Recognising a greasy, acid-dotted surface: nanobody designs against a DUF3168 domain-containing protein

The site considered here poses a mixed chemical problem. Aliphatic side chains on a helix, a strand and a loop of the target invite a greasy binder surface, yet acidic residues sit among them and exposed strand backbone asks for hydrogen-bonding partners. A binder must cover the first without burying unpaired charge against the second. The target is a DUF3168 domain-containing protein from Bacillaceae, and the binder is a nanobody. All structures and outcomes below are computed, taken from a model's own rating of each interface; none is measured.

Target sequence: MSEVKGLYDIDSLDIAYQLLINNEELMGLAGSPDKVFKYHVPEEHREKSPIIRLHPISELPTEYADNQQLGWDCILQIDVWDSQNARKIALKINELMKTIDFKQSTPTYEFDEETYLIRDGRRYRGTILADKDLQE
Starting nanobody sequence: QVQLQESGGGSVQAGGSLRLSCVASGSILVLIAMDWYRQAPGKQRELVAGIRLNDRIGYGDFVKGRFTISRDNAKNTVYLQMDSLKPEDTAVYYCAAIVLLGGRYLRRYWGHGTQVTVSS

Computed backbone of the complex, before any changes:
């Protein structure tokens, strides 16, 4: 078992995932936390809208002091599929991502004629930093 | 602001068991990690066990399978089941949490500690 020490294994994808599933309003819009997926949406779920998927684009170390990493520059992709409310759900996700100082890209909207779902795709960029209190 | 409250400490005979709990309260956006540390008189504080977002768990080498950490995400609570206790386990046990409250900064909070005493 690895020893838990400092900020090792901080994963911006997991942070964003928990931020989303912890929000009651967003979960009301999505229906349940079971609609939120990391990396991949299983085939049996692809038509069970709404669907929210998060996946990482990049995660780069930044901010150093005394040869210790103090932060991470992160880019995440968050996609929402729904027949009618993809944009509404995506706007709520953006509100949540703003609370951790992540900024969205220009949204991409696509209609899937096979499923009749709309995809709202956005990239979120931000930096997660270790506070001095954490480094004690 | 975040507060951590430990409970479940006390006195027990060697070979006995105790279950520690730590509840985190406050406006928490994301609970990143929760750890148990201990400190005996005259000794440095040492990691006992920790649990992270993805349920990855780590134990200090001295634990040797005797302790088990678990959590209840709905209650923001972490547990430490301590079995086969030895007098050497006598210490103050501290809960620590790494949280995201808002903004981009991760912060660590400490509980006040709970005494565990194991008699021969």
């Amino acid at each position: 078992m690895s020893e838990v020490k400092g900020l090792y294994d901080i994963d911006s994808l997991d942070i964003a995932y928990q931020l989303l599933i912890n929000n009651e309003e967003l979960m009301g819009l999505a229906g349940s936390p079971d609609k939120v997926f990391k990396y991949h949406v299983p085939e049996e779920h692809r038509e069970k809208s709404p669907i929210i998927r998060l996946h990482p684009i990049s995660e780069l170390p930044t901010e150093y002091a005394d040869n210790q990493q103090l932060g991470w520059d992160c880019i995440l992709q968050i996609d929402v599929w729904d027949s009618q409310n993809a944009r509404k759900i995506a706007l709520k996700i953006n509100e949540l991502m703003k609370t951790i100082d992540f900024k969205q890209s220009t949204p991409t909207y696509e209609f899937d004629e096979e499923t009749y779902l709309i995809r709202d795709g956005r990239r979120y960029r931000g930096t997660i930093l270790a506070d001095k209190d954490l480094q004690e | 602001q975040v507060q951590l409250q430990e409970s479940g400490g006390g006195s027990v005979q060697a070979g006995g068991s105790l279950r520690l709990s730590c509840v985190a309260s406050g406006s928490i956006l994301v609970l990143i990690a929760m750890d148990w540390y201990r400190q005996a008189p005259g000794k440095q504080r040492e990691l006992v066990a920790g649990i992270r977002l993805n349920d990855r768990i780590g134990y200090g080498d001295f634990v040797k399978g005797r302790f088990t950490i678990s959590r209840d995400n709905a209650k923001n609570t972490v547990y430490l089941q301590m079995d086969s206790l030895k007098p050497e386990d006598t210490a103050v046990y501290y809960c620590a949490a790494i949280v995201l409250l808002g903004g981009r900064y991760l912060r660590r909070y400490w509980g006040h500690g709970t005494q565990v005493t194991v008699s021969s």

Residues are numbered sequentially along each chain. In the starting model, the nanobody's Leu29 and Val30 (CDR1) and Leu53 (CDR2) lie along the target helix bearing Asp14, Ile15, Gln18 and Leu19. Arg52 and Arg56 (CDR2) pair with the target's Asp9. CDR3 runs beside the target strand from Thr127 to Asp131, where binder residues 104 and 106 make backbone hydrogen bonds. Each design below is compared with the incumbent, the best design so far.

1. The first design combines L29F in CDR1 with L53F in CDR2. Leu29 packs on the target's Leu19 and its backbone hydrogen-bonds to Asn22; Leu53 covers the target's Asp14, Ile15 and Gln18. L29F with L53F is evaluated for its effect on binding to the target, and the predicted call is unfavorable. The incumbent stays. Neither Phe is placed confidently, so contacts cannot explain the result; the added aromatic bulk is one possible cause.

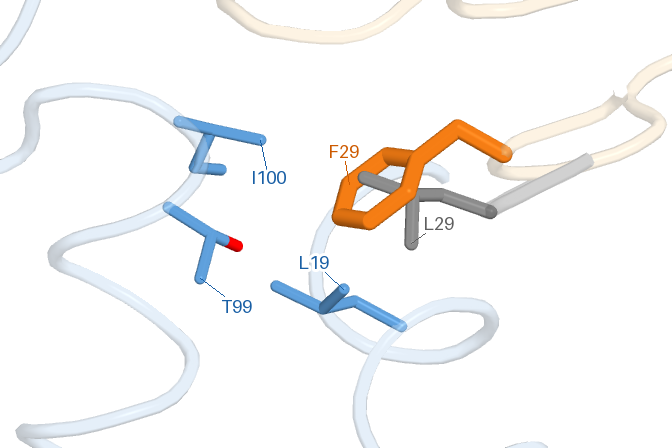
Close-up of L29F near the target's Leu19, Thr99 and Ile100, with the old side chain gray, the new one orange and the target's residues blue. Only one of the repeated predictions is pictured each time, with dashes for its possible hydrogen bonds; the text counts only contacts that most of the models share.

2. The second design pairs R52N with L53F, both in CDR2. Arg52 forms a salt bridge with the target's Asp9, and Leu53 packs as before. For this pair the expected outcome is a binder on par with the incumbent, which is retained. Asn52 now packs on the target's Leu7, while Phe53 keeps all of Leu53's contacts. The pose shifts: binder Asp35 gains a hydrogen bond to the target's Tyr8, and Leu29 loses its bond to Asn22. These exchanges perhaps offset one another.

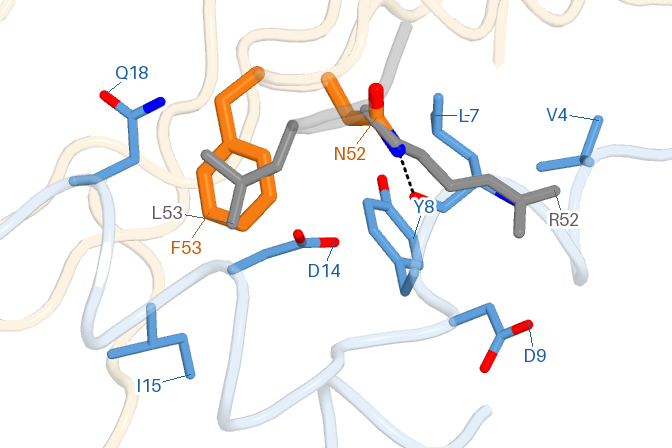
Close-up of R52N and L53F, with the target's Leu7, Tyr8, Asp9, Asp14, Ile15 and Gln18 among the residues drawn.

3. The third design joins G50N in CDR2 to L100D in CDR3. Gly50 has no steady contact with the target, whereas the binder's Leu100 packs on the target's Ile100. Judged against the incumbent, the G50N and L100D variant's predicted hold on the target is far looser, and it is set aside. Neither new residue has a trustworthy position. A charged Asp facing an aliphatic Ile is a plausible reason, though G50N may contribute.

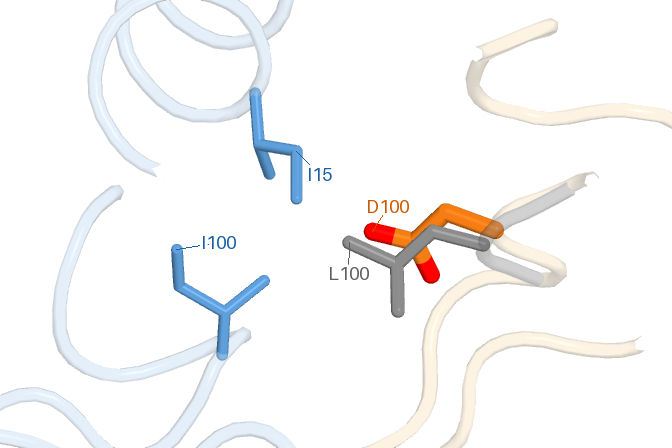
Close-up of L100D beside the target's Ile15 and Ile100.

4. The fourth design carries G58L in CDR2 and I98E in CDR3. Gly58 makes only slight contact with the target's Val4; Ile98 packs on the target's Leu134. The predicted binding call for G58L with I98E is no change, and the incumbent remains. Neither Leu58 nor Glu98 holds a steady target contact, and Leu29 loses its backbone bond to Asn22. The contacts do not show why these losses cost nothing overall.

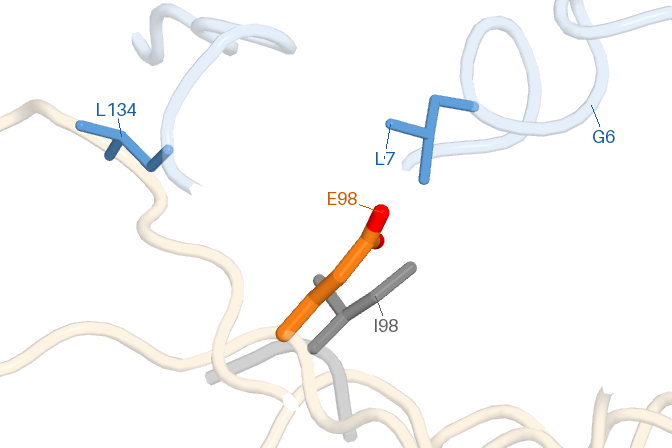
Close-up of I98E near the target's Gly6, Leu7 and Leu134.

5. The fifth design makes two CDR3 edits, R104P and L106I. Arg104 packs on the target's Thr127 and Leu129 and shares a backbone hydrogen bond with Leu129. Leu106 packs on the target's Leu7, Ile10 and Ile128, with backbone bonds to Leu129 and Asp131. R104P with L106I is evaluated for its effect on binding, and the predicted call is favorable: this design becomes the incumbent. Pro104 packs on the target's Asp101 and keeps the Leu129 bond. Ile106 touches Ile10, Ile128 and Leu134 but keeps only the bond to Leu129, and Arg107 loses its salt bridge with Asp131. Ile106 plausibly suits this patch by staying aliphatic, though the edits' shares are unresolved.

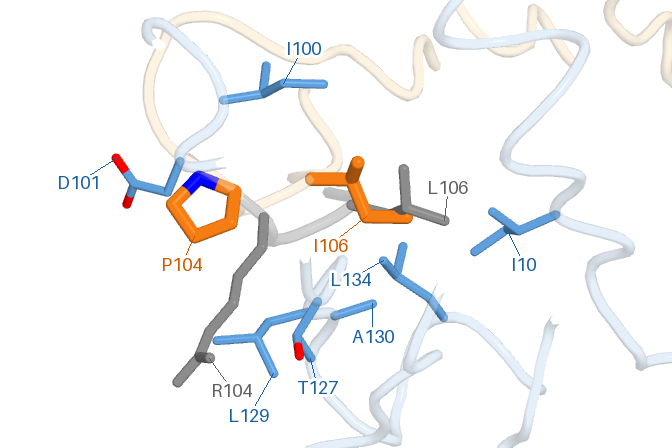
Close-up of R104P and L106I, with the target's Ile10, Asp101, Ile128, Leu129 and Leu134 among the residues drawn.

6. The sixth design combines L53H in CDR2 with I106R in CDR3. Leu53 lies over the target's Asp14, Ile15 and Gln18, and Ile106 sits among the target's Ile10, Ile128 and Leu134. The binder is expected to be much looser than the incumbent, which is kept. The model settles on no dependable placement for either new side chain. Putting Arg's charge into an aliphatic patch is a likely contributor, but L53H is not separated from it.

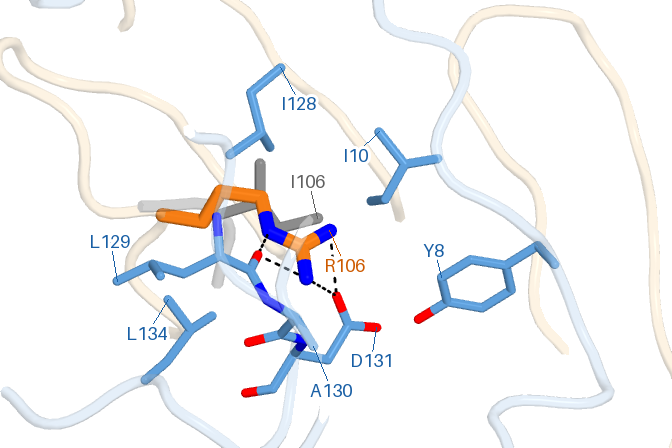
Close-up of I106R, with the target's Ile10, Ile128, Leu129 and Leu134 among the residues drawn.

7. The seventh design carries V30D in CDR1 and L53Q in CDR2. Val30 packs on the target's Gln18 and Leu19, next to Leu53's stretch of the same helix. Judged against the incumbent, this variant's predicted hold on the target is far looser, so neither edit is carried forward. Both new residues lack a confident pose. Two aliphatic side chains give way to polar ones, which probably weakens the greasy cover over the helix.

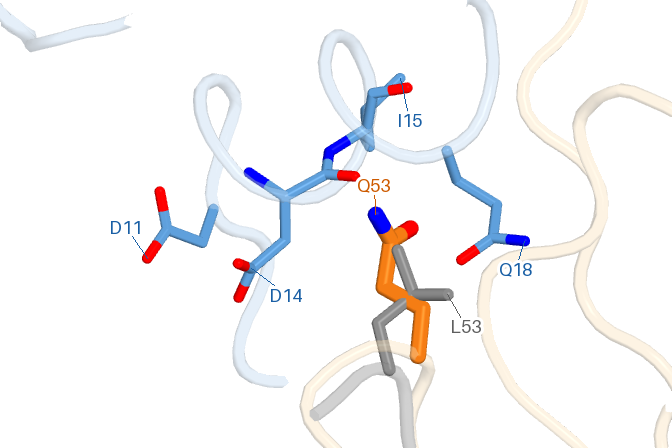
Close-up of L53Q, the variant laid onto the earlier design's pose, with the target's Asp11, Asp14, Ile15 and Gln18.

8. The eighth design makes two CDR2 edits, R56K and G58I. In the incumbent, Arg56 only grazes the target's Asp9, and Gly58 makes slight contact with Ser2, Glu3 and Val4. The predicted binding call for R56K with G58I is a gain, and both edits enter the incumbent. Lys56 forms a salt bridge with Asp9, while Ile58 lightly touches the target's Leu7. Elsewhere, Arg52 hydrogen-bonds to the backbone of Leu7 and Arg108 to Tyr8. The new charge pair at Asp9 is a reasonable part of the explanation.

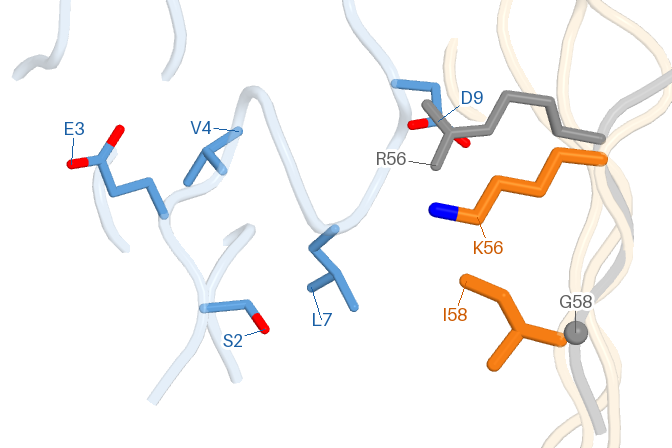
Close-up of R56K and G58I near the target's Ser2, Glu3, Val4, Leu7 and Asp9.

9. The ninth design joins I58F in CDR2 to R108S in CDR3. Ile58 grazes the target's Leu7. Arg108 hydrogen-bonds to Tyr8 and to the backbone of Asp133, and packs on Leu134. I58F with R108S is evaluated for its effect on binding, and the predicted call is strongly unfavorable; the incumbent stands. Phe58 finds no steady contact, and Ser108 barely reaches Ser2 and Leu134. Arg52 also loses its contacts with the target's Leu7, Tyr8 and Asp9, although Ile32 gains packing on Ile10. Ser is probably too short to replace Arg108.

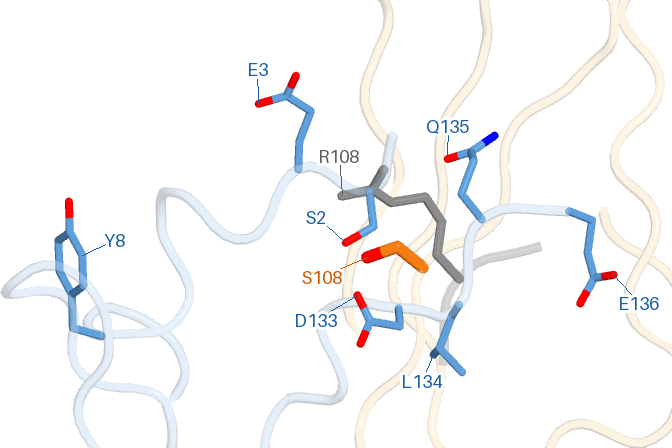
Close-up of R108S, with the target's Ser2, Tyr8, Asp133 and Leu134 among the residues drawn.

10. The tenth design pairs V30W in CDR1 with R52I in CDR2. Val30 packs on the target's Ile15, Gln18 and Leu19; Arg52 hydrogen-bonds to the backbone of Leu7 and packs on Tyr8 and Asp9. The expected result is a binder much looser than the incumbent, which is unchanged. Trp30 keeps Ile15 and Gln18 but leaves Leu19, while Ile52 has no steady contact. Leu29 also loses its contacts with Leu19 and Asn22. Ile's side chain cannot hydrogen-bond, which likely accounts for part of the loss.

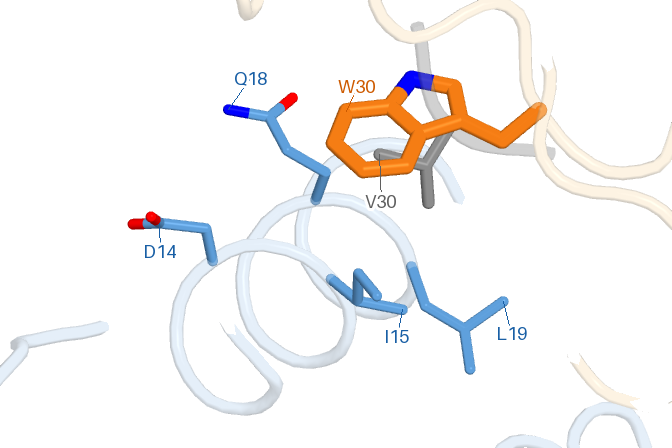
Close-up of V30W near the target's Asp14, Ile15, Gln18 and Leu19.

11. The eleventh design combines L29H in CDR1 with K56R in CDR2. Leu29 packs on the target's Leu19, with its backbone bonded to Asn22; Lys56 holds the salt bridge with Asp9. Judged against the incumbent, this variant's predicted hold on the target is looser, and neither edit is kept. His29 retains Leu19 and gains a hydrogen bond to Thr99, but the Asn22 bond disappears. Arg56 only skims Asp9. Arg and Lys are both positive, so charge alone does not explain the difference; the lost salt bridge may still matter.

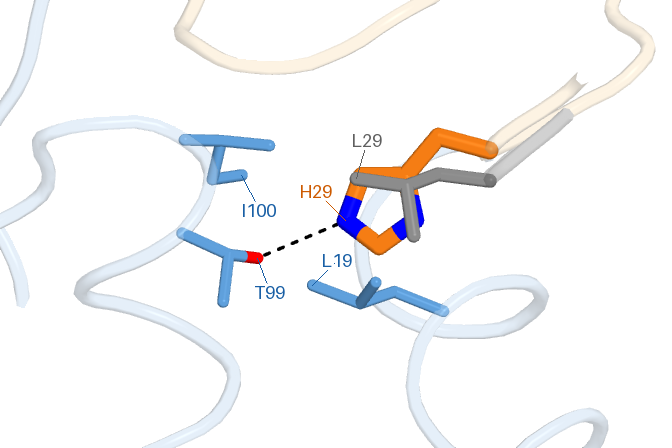
Close-up of L29H near the target's Leu19, Thr99 and Ile100.

12. The twelfth design makes neighboring CDR2 edits, L53N and N54D. Leu53 packs on the target's Asp14, Ile15 and Gln18, while Asn54 lightly touches Asp9 and Asp14. The predicted binding call for L53N with N54D is a loss, leaving the incumbent in place. Asn53 keeps only Gln18, and Asp54 has no steady contact. Binder Asp35 gains contact with Tyr8 and Ile58 with Leu7, but Leu29 loses Leu19 and Asn22. The smaller, polar Asn53 likely gives poorer aliphatic cover.

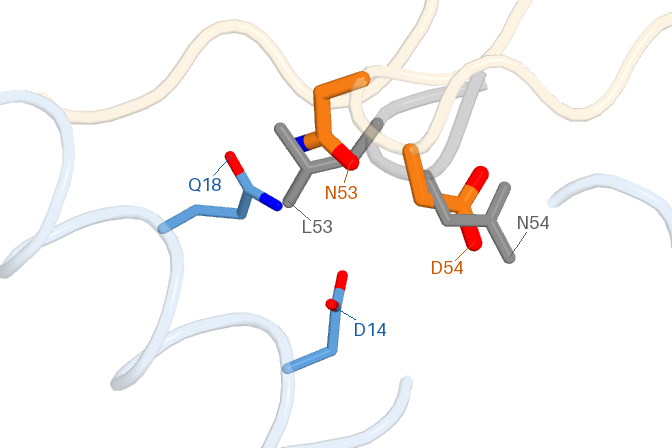
Close-up of L53N and N54D, the old binder laid onto the new pose, with the target's Asp14 and Gln18.

13. The thirteenth design places Tyr at two positions, L53Y in CDR2 and I106Y in CDR3. Leu53 lies on the helix as before, and Ile106 packs on the target's Ile10, Ile128 and Leu134. L53Y with I106Y is evaluated for its effect on binding, and the predicted call is strongly unfavorable. The incumbent is retained. Neither Tyr has a reliable modelled position, so the contacts are silent; the larger aromatic rings may simply fit poorly.

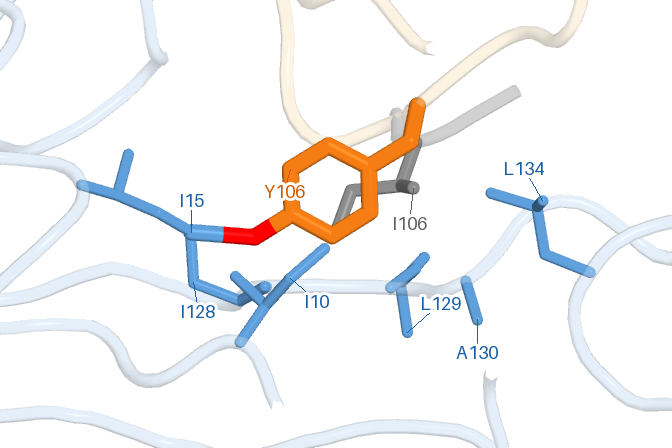
Close-up of I106Y, with the target's Ile10, Ile128, Leu129 and Leu134 among the residues drawn.

14. The fourteenth design carries R52N and D55G, both in CDR2. Arg52 hydrogen-bonds to the backbone of the target's Leu7 and packs on Tyr8 and Asp9; Asp55 has no steady contact. The expected outcome is a binder tighter than the incumbent, and it takes that place. Asn52 hydrogen-bonds to the backbone of Tyr8 and packs on Ile10. Ile32 and Leu53 also reach Ile10, and Asn54 bonds to Asp14, while Ile106 leaves Ile10. Asn's small polar side chain plausibly suits the loop, but D55G, which touches nothing before or after, cannot be ruled out as a contributor.

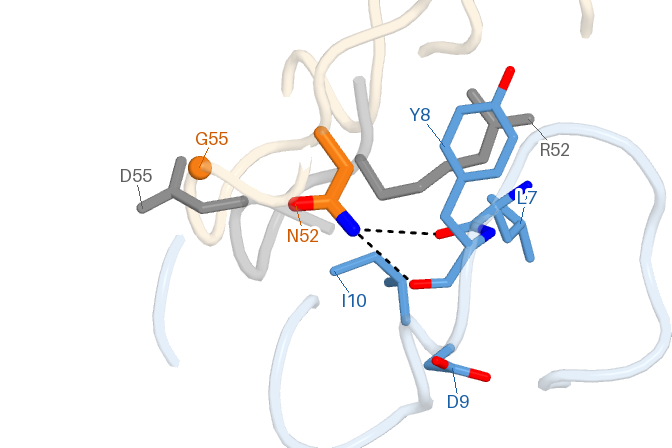
Close-up of R52N and D55G near the target's Leu7, Tyr8, Asp9 and Ile10.

15. The fifteenth design joins L29N in CDR1 to R108Y in CDR3. Leu29 packs on the target's Leu19 and its backbone bonds to Asn22; Arg108 hydrogen-bonds to the backbone of Lys5 and Asp133 and packs on Leu134. Judged against the incumbent, this variant's predicted hold on the target is looser, and both edits are dropped. Asn29 bonds instead to Thr99, and Tyr108 packs on Val4. Ile98 loses Gly6 and Leu134. Tyr108 does not replace Arg108's hydrogen bonds, a likely part of the cost.

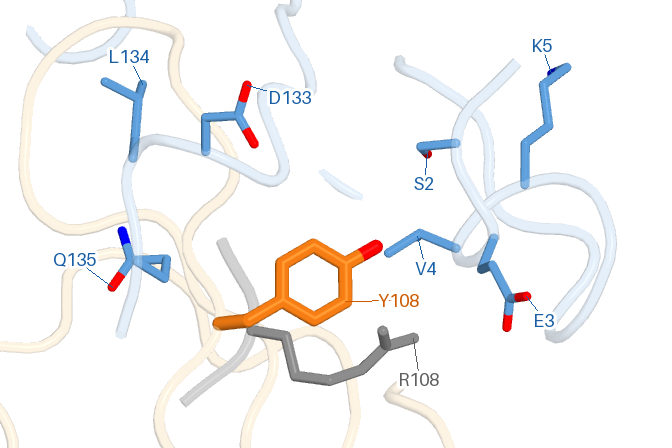
Close-up of R108Y, with the target's Val4, Lys5, Asp133 and Leu134 among the residues drawn.

16. The sixteenth design returns to L29F with L53F, now in the altered incumbent. Leu29 still engages Leu19 and Asn22, while Leu53 packs on the target's Ile10 and Gln18. The predicted binding call for the pair is a loss, and the incumbent holds. Phe29 packs on Thr99 and gives up both earlier partners. Phe53 keeps Ile10 and Gln18 and adds Asp14, while Arg108 loses its bond to Lys5. The contacts point more toward position 29 than 53, though the edits are not separated.

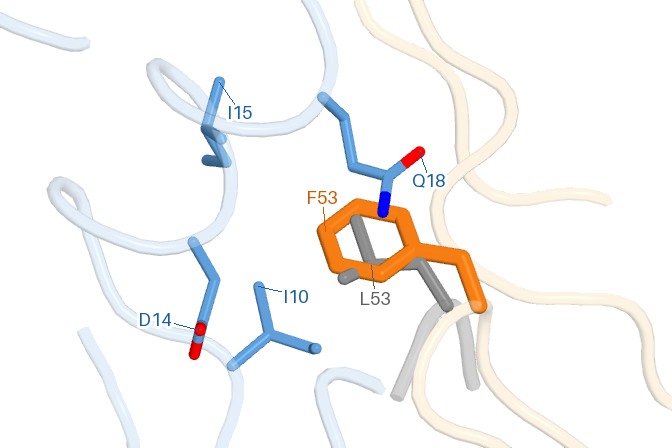
Close-up of L53F near the target's Ile10, Asp14, Ile15 and Gln18.

17. The seventeenth design combines I51F in CDR2 with I106V in CDR3. Ile51 barely meets the target's Tyr8; Ile106 packs on Ile128, Ala130 and Leu134 and shares a backbone hydrogen bond with Leu129. I51F with I106V is evaluated for its effect on binding, and the predicted call is strongly unfavorable, so neither is adopted. Phe51 has no steady contact, and Val106 keeps the backbone bond but none of the packing. Asn52 and Leu53 also lose Ile10. Val's smaller side chain may underfill the patch, though I51F could share the blame.

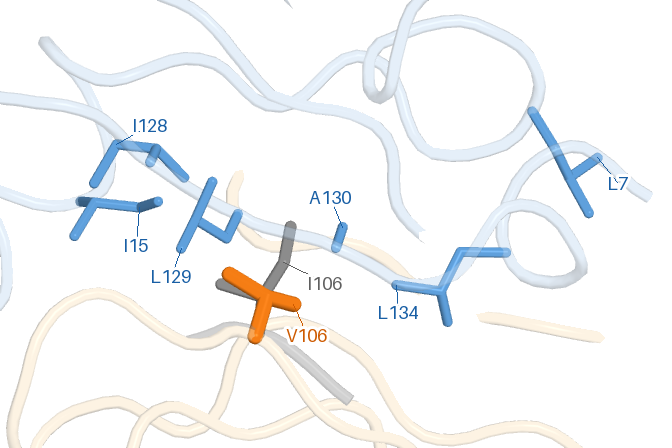
Close-up of I106V, with the target's Ile128, Leu129, Ala130 and Leu134 among the residues drawn.

The best design overall is therefore the one reached with R52N and D55G, which also carries R104P, L106I, R56K and G58I. It is predicted to bind far better than the starting nanobody, with a confidently modelled interface.

Final nanobody sequence: QVQLQESGGGSVQAGGSLRLSCVASGSILVLIAMDWYRQAPGKQRELVAGINLNGKIIYGDFVKGRFTISRDNAKNTVYLQMDSLKPEDTAVYYCAAIVLLGGPYIRRYWGHGTQVTVSS

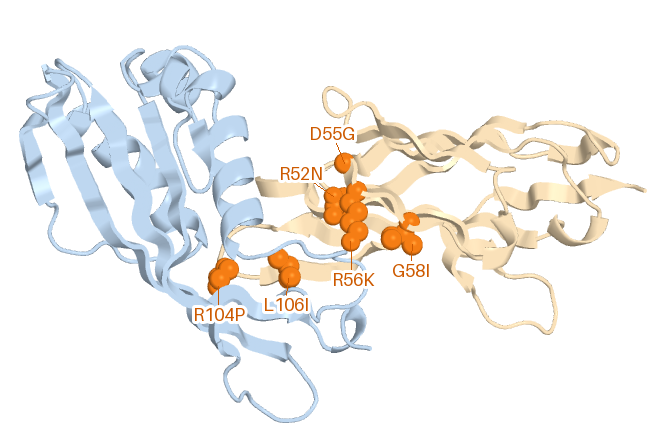
The whole final complex, with the target pale blue, the binder pale orange and the side chains that differ from the start as orange spheres.

What this target wants from a binder, as far as the predictions show, is aliphatic cover with polar groups placed precisely around it. On the helix, they favor keeping Leu29, Val30 and Leu53. Every replacement tried at 29 or 30 belongs to a losing pair. At 53, polar substitutes and Tyr also appear only in losing pairs, while Phe is tolerated once, beside R52N. Against the strand, position 106 favors Ile: Arg, Tyr and Val all accompany large predicted losses. Leu100 is best left aliphatic, since the only design with Asp there fares far worse.

Around the acidic loop, the predictions favor Lys56 for its salt bridge with the target's Asp9, and a small polar Asn52 that can bond to the backbone of Tyr8. Arg108 merits keeping for its bonds to the backbone of Lys5 and Asp133, which neither Ser nor Tyr reproduces. Pro104 and Gly55 come with gains, but their own shares are unknown. Position 98 looks more forgiving, as Glu is tolerated there in one pair. The things to avoid are charge within the aliphatic patches, oversized rings at 106, and short side chains where Arg108 reaches. Because every design changes two residues at once, these remain preferences to test singly.